Engineer: The target is an envelope stress response protein of the Asp23/Gls24 family, possibly a single domain of it, and the binder is a nanobody.

Target sequence: MSSKTVTLKVNSVNIPLSFFVQTYFDRVMDGIVGSLEHTGTVETLMLDGSKDAIALTLNGLPVAMNEFVRHIVRRTAEGMISSLRGVDQINTFNISVAAGK

Starting nanobody: QVQLQESGGGLVQAGGSLRLSCAASGRTSSIYIMGWFRQAPGKEREFVAAVFWKDGYTYYADSVKGRFTISRDNAKNTVFLQMNSLKPEDTAVYYCAGYDTRTGIVPLQDADYWGKGTQVTVSS

Predicted starting complex, target first:
Amino acid sequence: MSSKTVTLKVNSVNIPLSFFVQTYFDRVMDGIVGSLEHTGTVETLMLDGSKDAIALTLNGLPVAMNEFVRHIVRRTAEGMISSLRGVDQINTFNISVAAGK
Amino acid sequence: QVQLQESGGGLVQAGGSLRLSCAASGRTSSIYIMGWFRQAPGKEREFVAAVFWKDGYTYYADSVKGRFTISRDNAKNTVFLQMNSLKPEDTAVYYCAGYDTRTGIVPLQDADYWGKGTQVTVSS
């Protein structure tokens, strides 16, 4: 049974996350990669966004996303992040999920 | 039906530079990402770099960041890999990879199209 650590940076600043928010982000990120075949166990997952770009990394390797998927993933991430107290504007963000011990 | 053809490989001394090219032909309008992988003898194929075709967003493996640059020429359906500060450990067969827009999300190692490869050898 693995535990996962979810971290969030917005505009290069770490944003503290409650247990509920960490769990919610973890489930959403699992859903995004759960449509992939051949993924195996997720050990690390990173989603990086900026104004013009979004990048997904799974177990240290980039994930290819077509324009439609990139759009959905970006809007999903921004919707979650913008709902947090203390987040006014999003110029860059990083959501990281790592399997714990 | 997309064909990928690499060129530009060769022998170079450590510290040198090479520029690889990959030309796509056939039904190229369906390609939305192109990239490079490499495979050294006795090792697994590893990711090197990729570029998103429409907006030019790029990905690099940590081992090549700052030394390699991927770029594209949309008019010629060609992607380039500029390799600088080459090291003997960069020696490998370099493969061009292409990703079809109908494949919405896929691990990058599972490209839809592959070239035949071009040999890069870096001597010490």

Numbering runs sequentially along each chain, not by an antibody scheme. Where is the site?

Analyst: It centers on the target's L61–M65 strand, continuing through N66 to helical E67, V69 and R70. The target's S35–T39 loop and strand residues between A53 and L58 lie nearby. All structures and outcomes here are a structural model's predictions, plausible but unverified by measurement.

Engineer: The starting nanobody is our baseline. What does G104A do in CDR3?

Analyst: It is predicted to be harmless, with no gain, so the baseline stays. Alanine keeps glycine's backbone hydrogen bond to target N66, and the extra methyl seems to be tolerated.

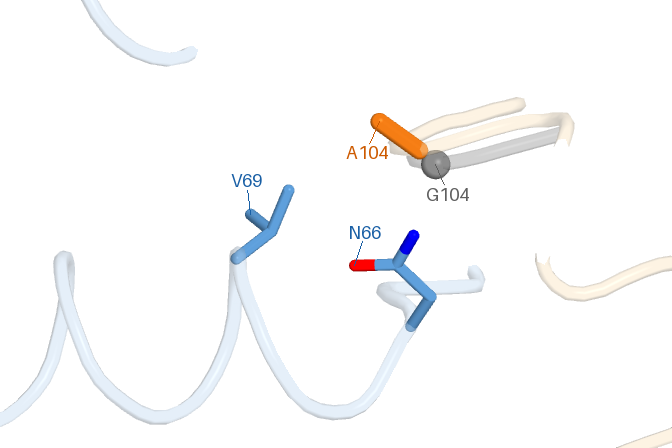
G104A beside target N66 and V69, with the old side chain gray, the new one orange and target residues blue. Dashes in these pictures mark polar contacts in a single prediction; the description keeps to bonds found in a majority of the models.

Engineer: And D110S, further along CDR3?

Analyst: The predicted effect is negative, and we keep aspartate. It only grazes target H38, yet the serine variant has no reliable placement on the target. So slight a contact doesn't explain the loss.

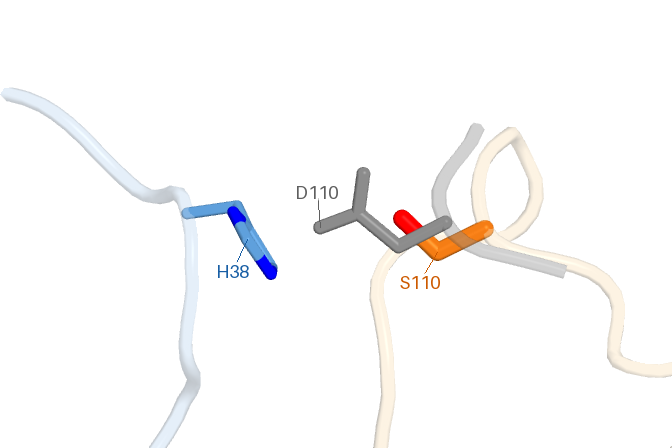
D110S with target H38.

Engineer: What about I33Y, F52L, G104W and I105F together?

Analyst: The set underperforms in silico and is dropped. In the baseline, I33 in CDR1 rests on target A64, F52 in CDR2 on E67 and R70, and I105 in CDR3 on L36, V63, M65 and V69. The variant's position is uncertain. The new aromatic rings may crowd the interface, but no single mutation can be blamed.

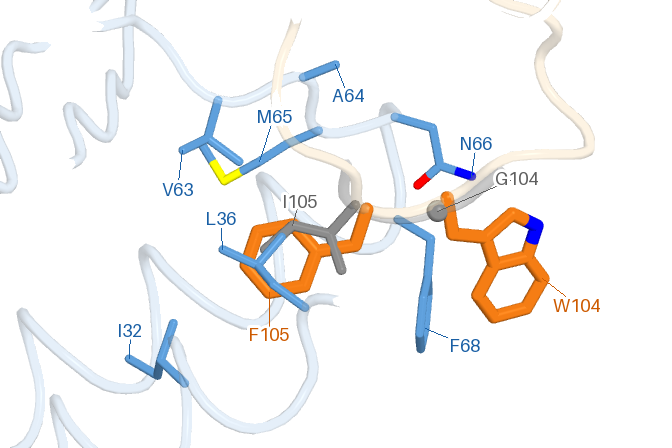
I105F and G104W near target L36, V63, M65 and N66.

Engineer: How does Y59T fare in CDR2?

Analyst: Its predicted effect is neutral, leaving the baseline unchanged. Tyrosine lies against target A55 and P62, while the shorter threonine makes no lasting contact. That packing appears dispensable here.

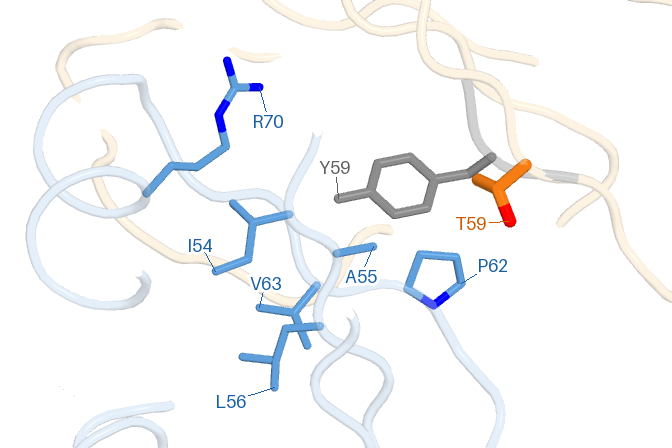
Y59T near target A55 and P62.

Engineer: And Y59W?

Analyst: It performs about the same in silico, so tyrosine stays. Tryptophan keeps target P62 but gives up A55, and binder K54 stops packing against target E67. The larger ring brings no evident advantage.

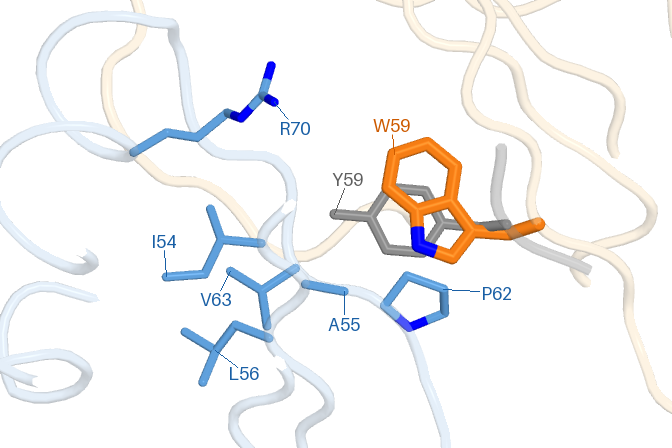
Y59W near target A55 and P62.

Engineer: Back in CDR3, what does Q109D do?

Analyst: It is predicted to be harmful and is discarded. Glutamine brushes target L61, and aspartate leaves the binding arrangement unresolved. A charge beside that leucine may be unwelcome, though the contact is thin evidence.

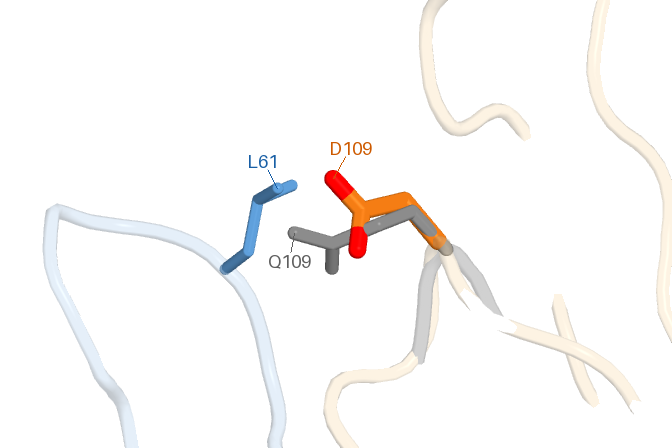
Q109D with target L61.

Engineer: What about L108E, next door?

Analyst: This variant is predicted to bind more weakly, so leucine remains. L108 hydrogen-bonds to target P62 backbone to backbone and packs against P62 and A64. Glutamate yields no dependable complex, probably because covering those nonpolar residues would cost its charge the surrounding water.

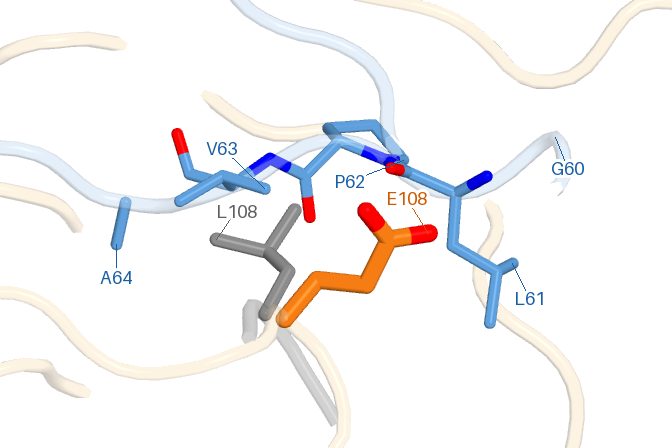
L108E laid onto the earlier design's pose, near target P62 and A64.

Engineer: And I33K in CDR1?

Analyst: The predicted effect is negative, and isoleucine is retained. It sits against target A64, whereas the lysine variant finds no settled position. An alanine methyl presumably offers a charged amine little in return.

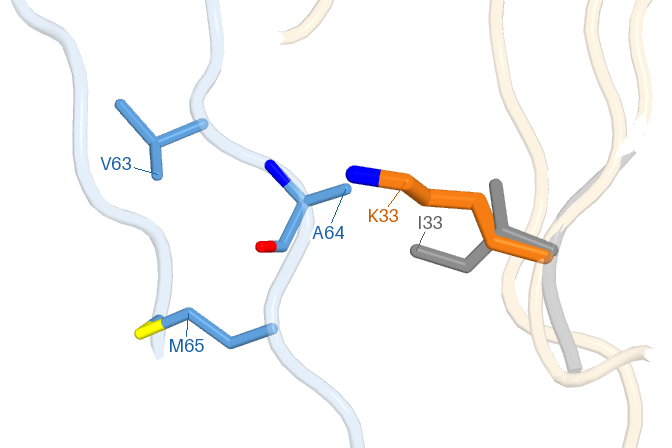
I33K laid onto the earlier design's pose, near target V63, A64 and M65.

Engineer: What does P107L do in CDR3?

Analyst: It outperforms the baseline by a wide margin in silico and replaces it. Proline only skims target L36, E37, P62 and V63, while leucine packs against T39. Its longer nonpolar side chain likely fills space proline cannot reach, and removing the ring may also relax the loop.

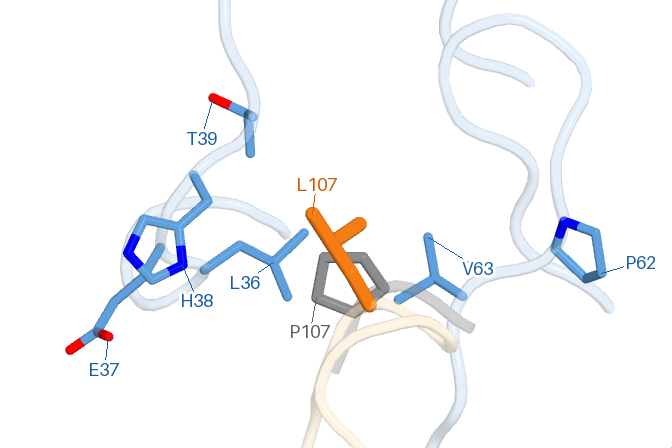
P107L among target L36, E37, T39, P62 and V63.

Engineer: On that baseline, what about D110N?

Analyst: It is predicted to bind much more tightly and is carried forward. Aspartate lightly touches target E37 and H38, while asparagine hydrogen-bonds to the backbone of both. The amide can donate hydrogen bonds and removes a negative charge near E37. Since serine underperformed on the earlier baseline, losing the charge is probably not enough, and asparagine's reach may matter.

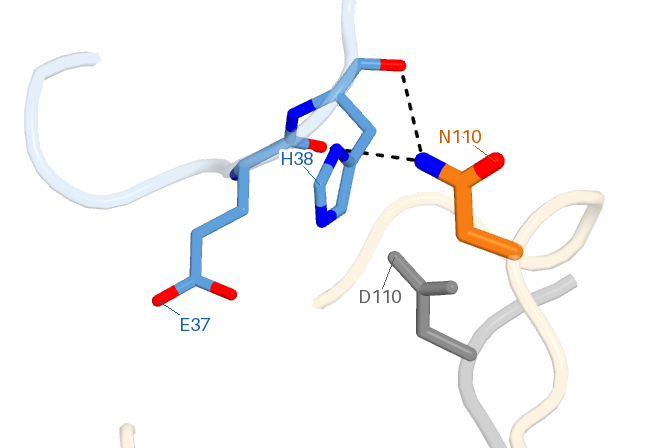
D110N with target E37 and H38.

Engineer: And I105T?

Analyst: The predicted effect is strongly negative, so we keep isoleucine. It nestles among target L36, V63, M65 and V69, and with threonine no convincing complex emerges. A smaller, polar side chain likely underfills this hydrophobic patch.

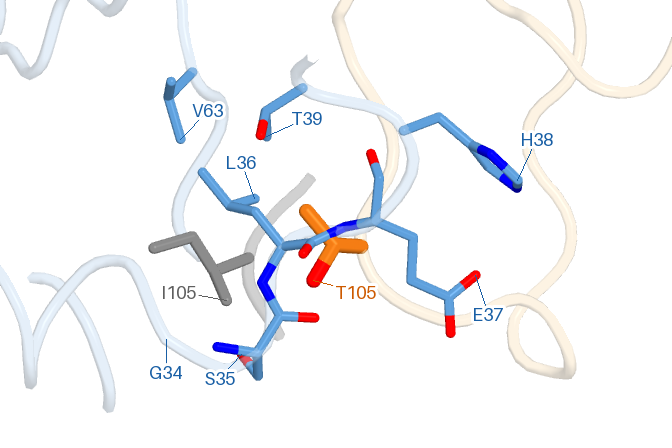
I105T laid onto the earlier design's pose, near target L36 and V63.

Engineer: Suppose we combine F52L, Y59R, I105P and L108I?

Analyst: The combination underperforms badly in silico and is set aside. In this baseline, F52 contacts target A64, M65 and N66, while Y59 packs on A64 and hydrogen-bonds to the M65 backbone. I105 and L108 hold their earlier contacts. The variant cannot be placed reliably. Proline at 105 is a suspect, given the threonine result, but this round doesn't isolate it.

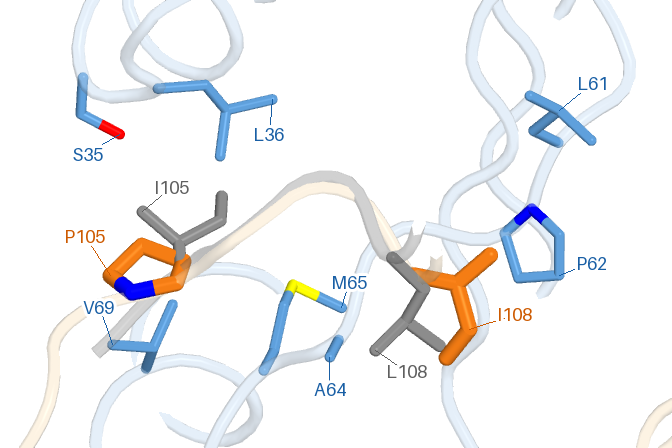
I105P and L108I near target L36, P62, A64, M65 and V69.

Engineer: What about F52I alone?

Analyst: It is predicted to make little difference, and the baseline holds. Phenylalanine's packing on target A64, M65 and N66 gives way to glancing contact with M65, N66 and R70. The ring seems unnecessary.

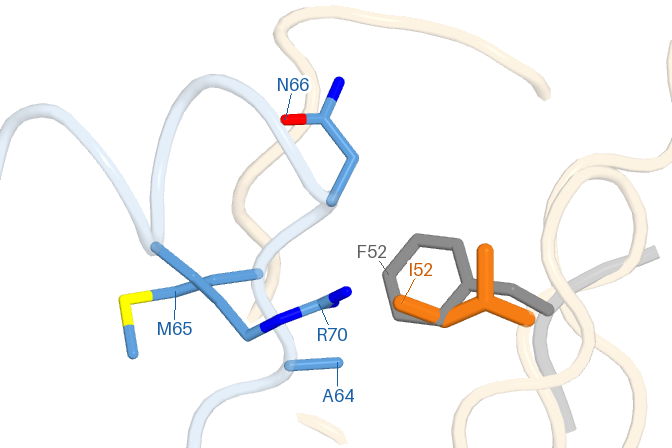
F52I near target A64, M65, N66 and R70.

Engineer: And Y32F, F52I, D100E and Q109S together?

Analyst: The set is predicted to be helpful and becomes the baseline. In CDR1, Y32 has by now lost steady contact, whereas F32 packs against target A64, M65 and N66, the surface that F52I largely vacates. Position 100 in CDR3 makes no steady contact either way, and serine at 109 trades packing on target L61 for light touches with H38 and L61.

Elsewhere, binder R102 gains a salt bridge to target E37, T103 packs on S35, and L107 regains packing on T39, while N110 loses its hydrogen bonds to the loop. F32 may be taking over from F52, but the credit belongs to the set.

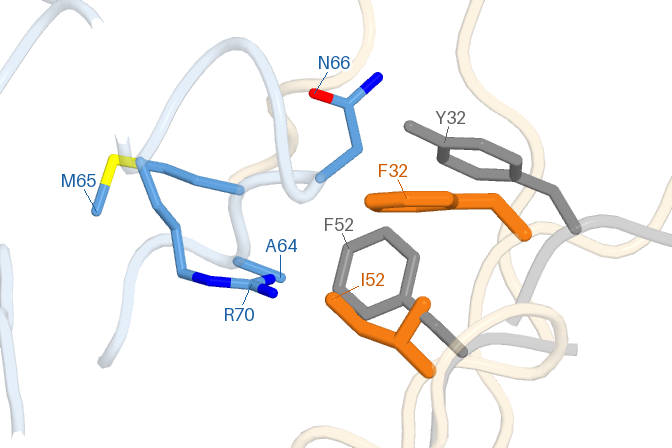
F52I and Y32F near target A64, M65, N66 and R70.

Engineer: What happens with F32L, Y57L, V106M and S109Y?

Analyst: The variant is predicted to bind far more weakly and is not kept. Leucine at 32 loses the packing on target A64, M65 and N66. In CDR2, leucine at 57 still meets target R70 but lacks tyrosine's hydrogen bond to the I54 backbone. M106 preserves the backbone bond to target A64. Y109 packs on target L61, while binder L107 loses that residue and L108 loses its backbone bond to P62. The tyrosine may displace its neighbors, though the causes can't be separated.

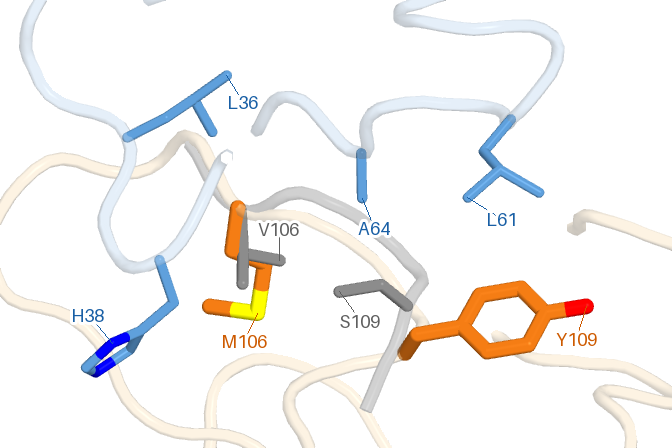
V106M and S109Y near target L36, H38, L61 and A64.

Engineer: And I31V, F32N, L107P and A111P?

Analyst: Together they are predicted to be very harmful, so the baseline stands. Binder positions 31 and 111 have no steady contact before or after. N32 loses phenylalanine's packing, P107 touches target L36 in place of T39, L58 and L61, and binder T103 leaves target S35. Reversing the helpful P107L plausibly contributes, but its share is unknown.

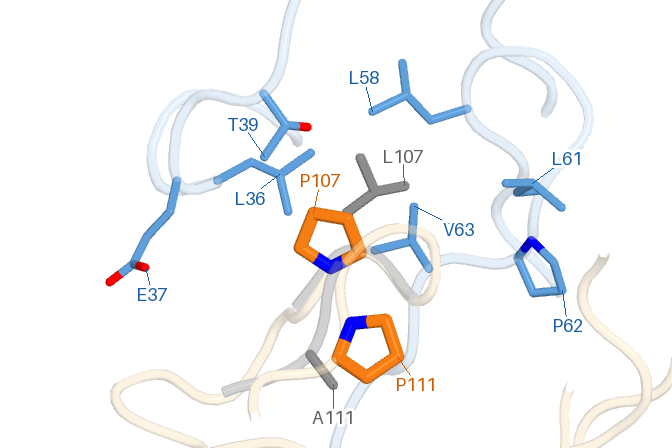
L107P and A111P near target L36, T39, L58 and L61.

Engineer: Which design comes out best overall?

Analyst: The one carrying Y32F, F52I, D100E, P107L, Q109S and D110N. It far outperforms the start in silico, and its interface is predicted with confidence.

Final nanobody: QVQLQESGGGLVQAGGSLRLSCAASGRTSSIFIMGWFRQAPGKEREFVAAVIWKDGYTYYADSVKGRFTISRDNAKNTVFLQMNSLKPEDTAVYYCAGYETRTGIVLLSNADYWGKGTQVTVSS

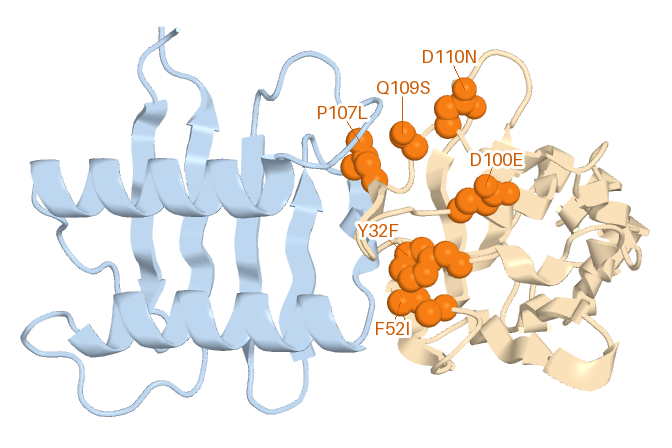
The final complex, with the target pale blue, the binder pale orange and side chains that differ from the start as orange spheres.

Engineer: So what does this target want from a binder?

Analyst: The predictions favor a CDR3 whose G104, V106 and L108 pair through their backbones with target N66, A64 and P62. Nonpolar side chains secure it: I105 among target L36, V63, M65 and V69, L107 against T39, L58 and L61, and L108 over P62 and A64. Binder F32 adds aromatic packing on target A64, M65 and N66, and framework F47 covers P62.

Around that core, binder R102 pairs with target E37 and D55 with R70, although D55 also lies near the like-charged E67. Binder Y57 and Y59 hydrogen-bond to the target backbone. Asparagine is favored at 110, even though its hydrogen bonds don't persist, while 52 tolerates isoleucine and, on the starting design, 59 tolerates smaller or larger residues.

The predictions argue against lysine at 33, acidic residues at 108 or 109, serine at 110, proline at 107, and a small polar side chain at 105.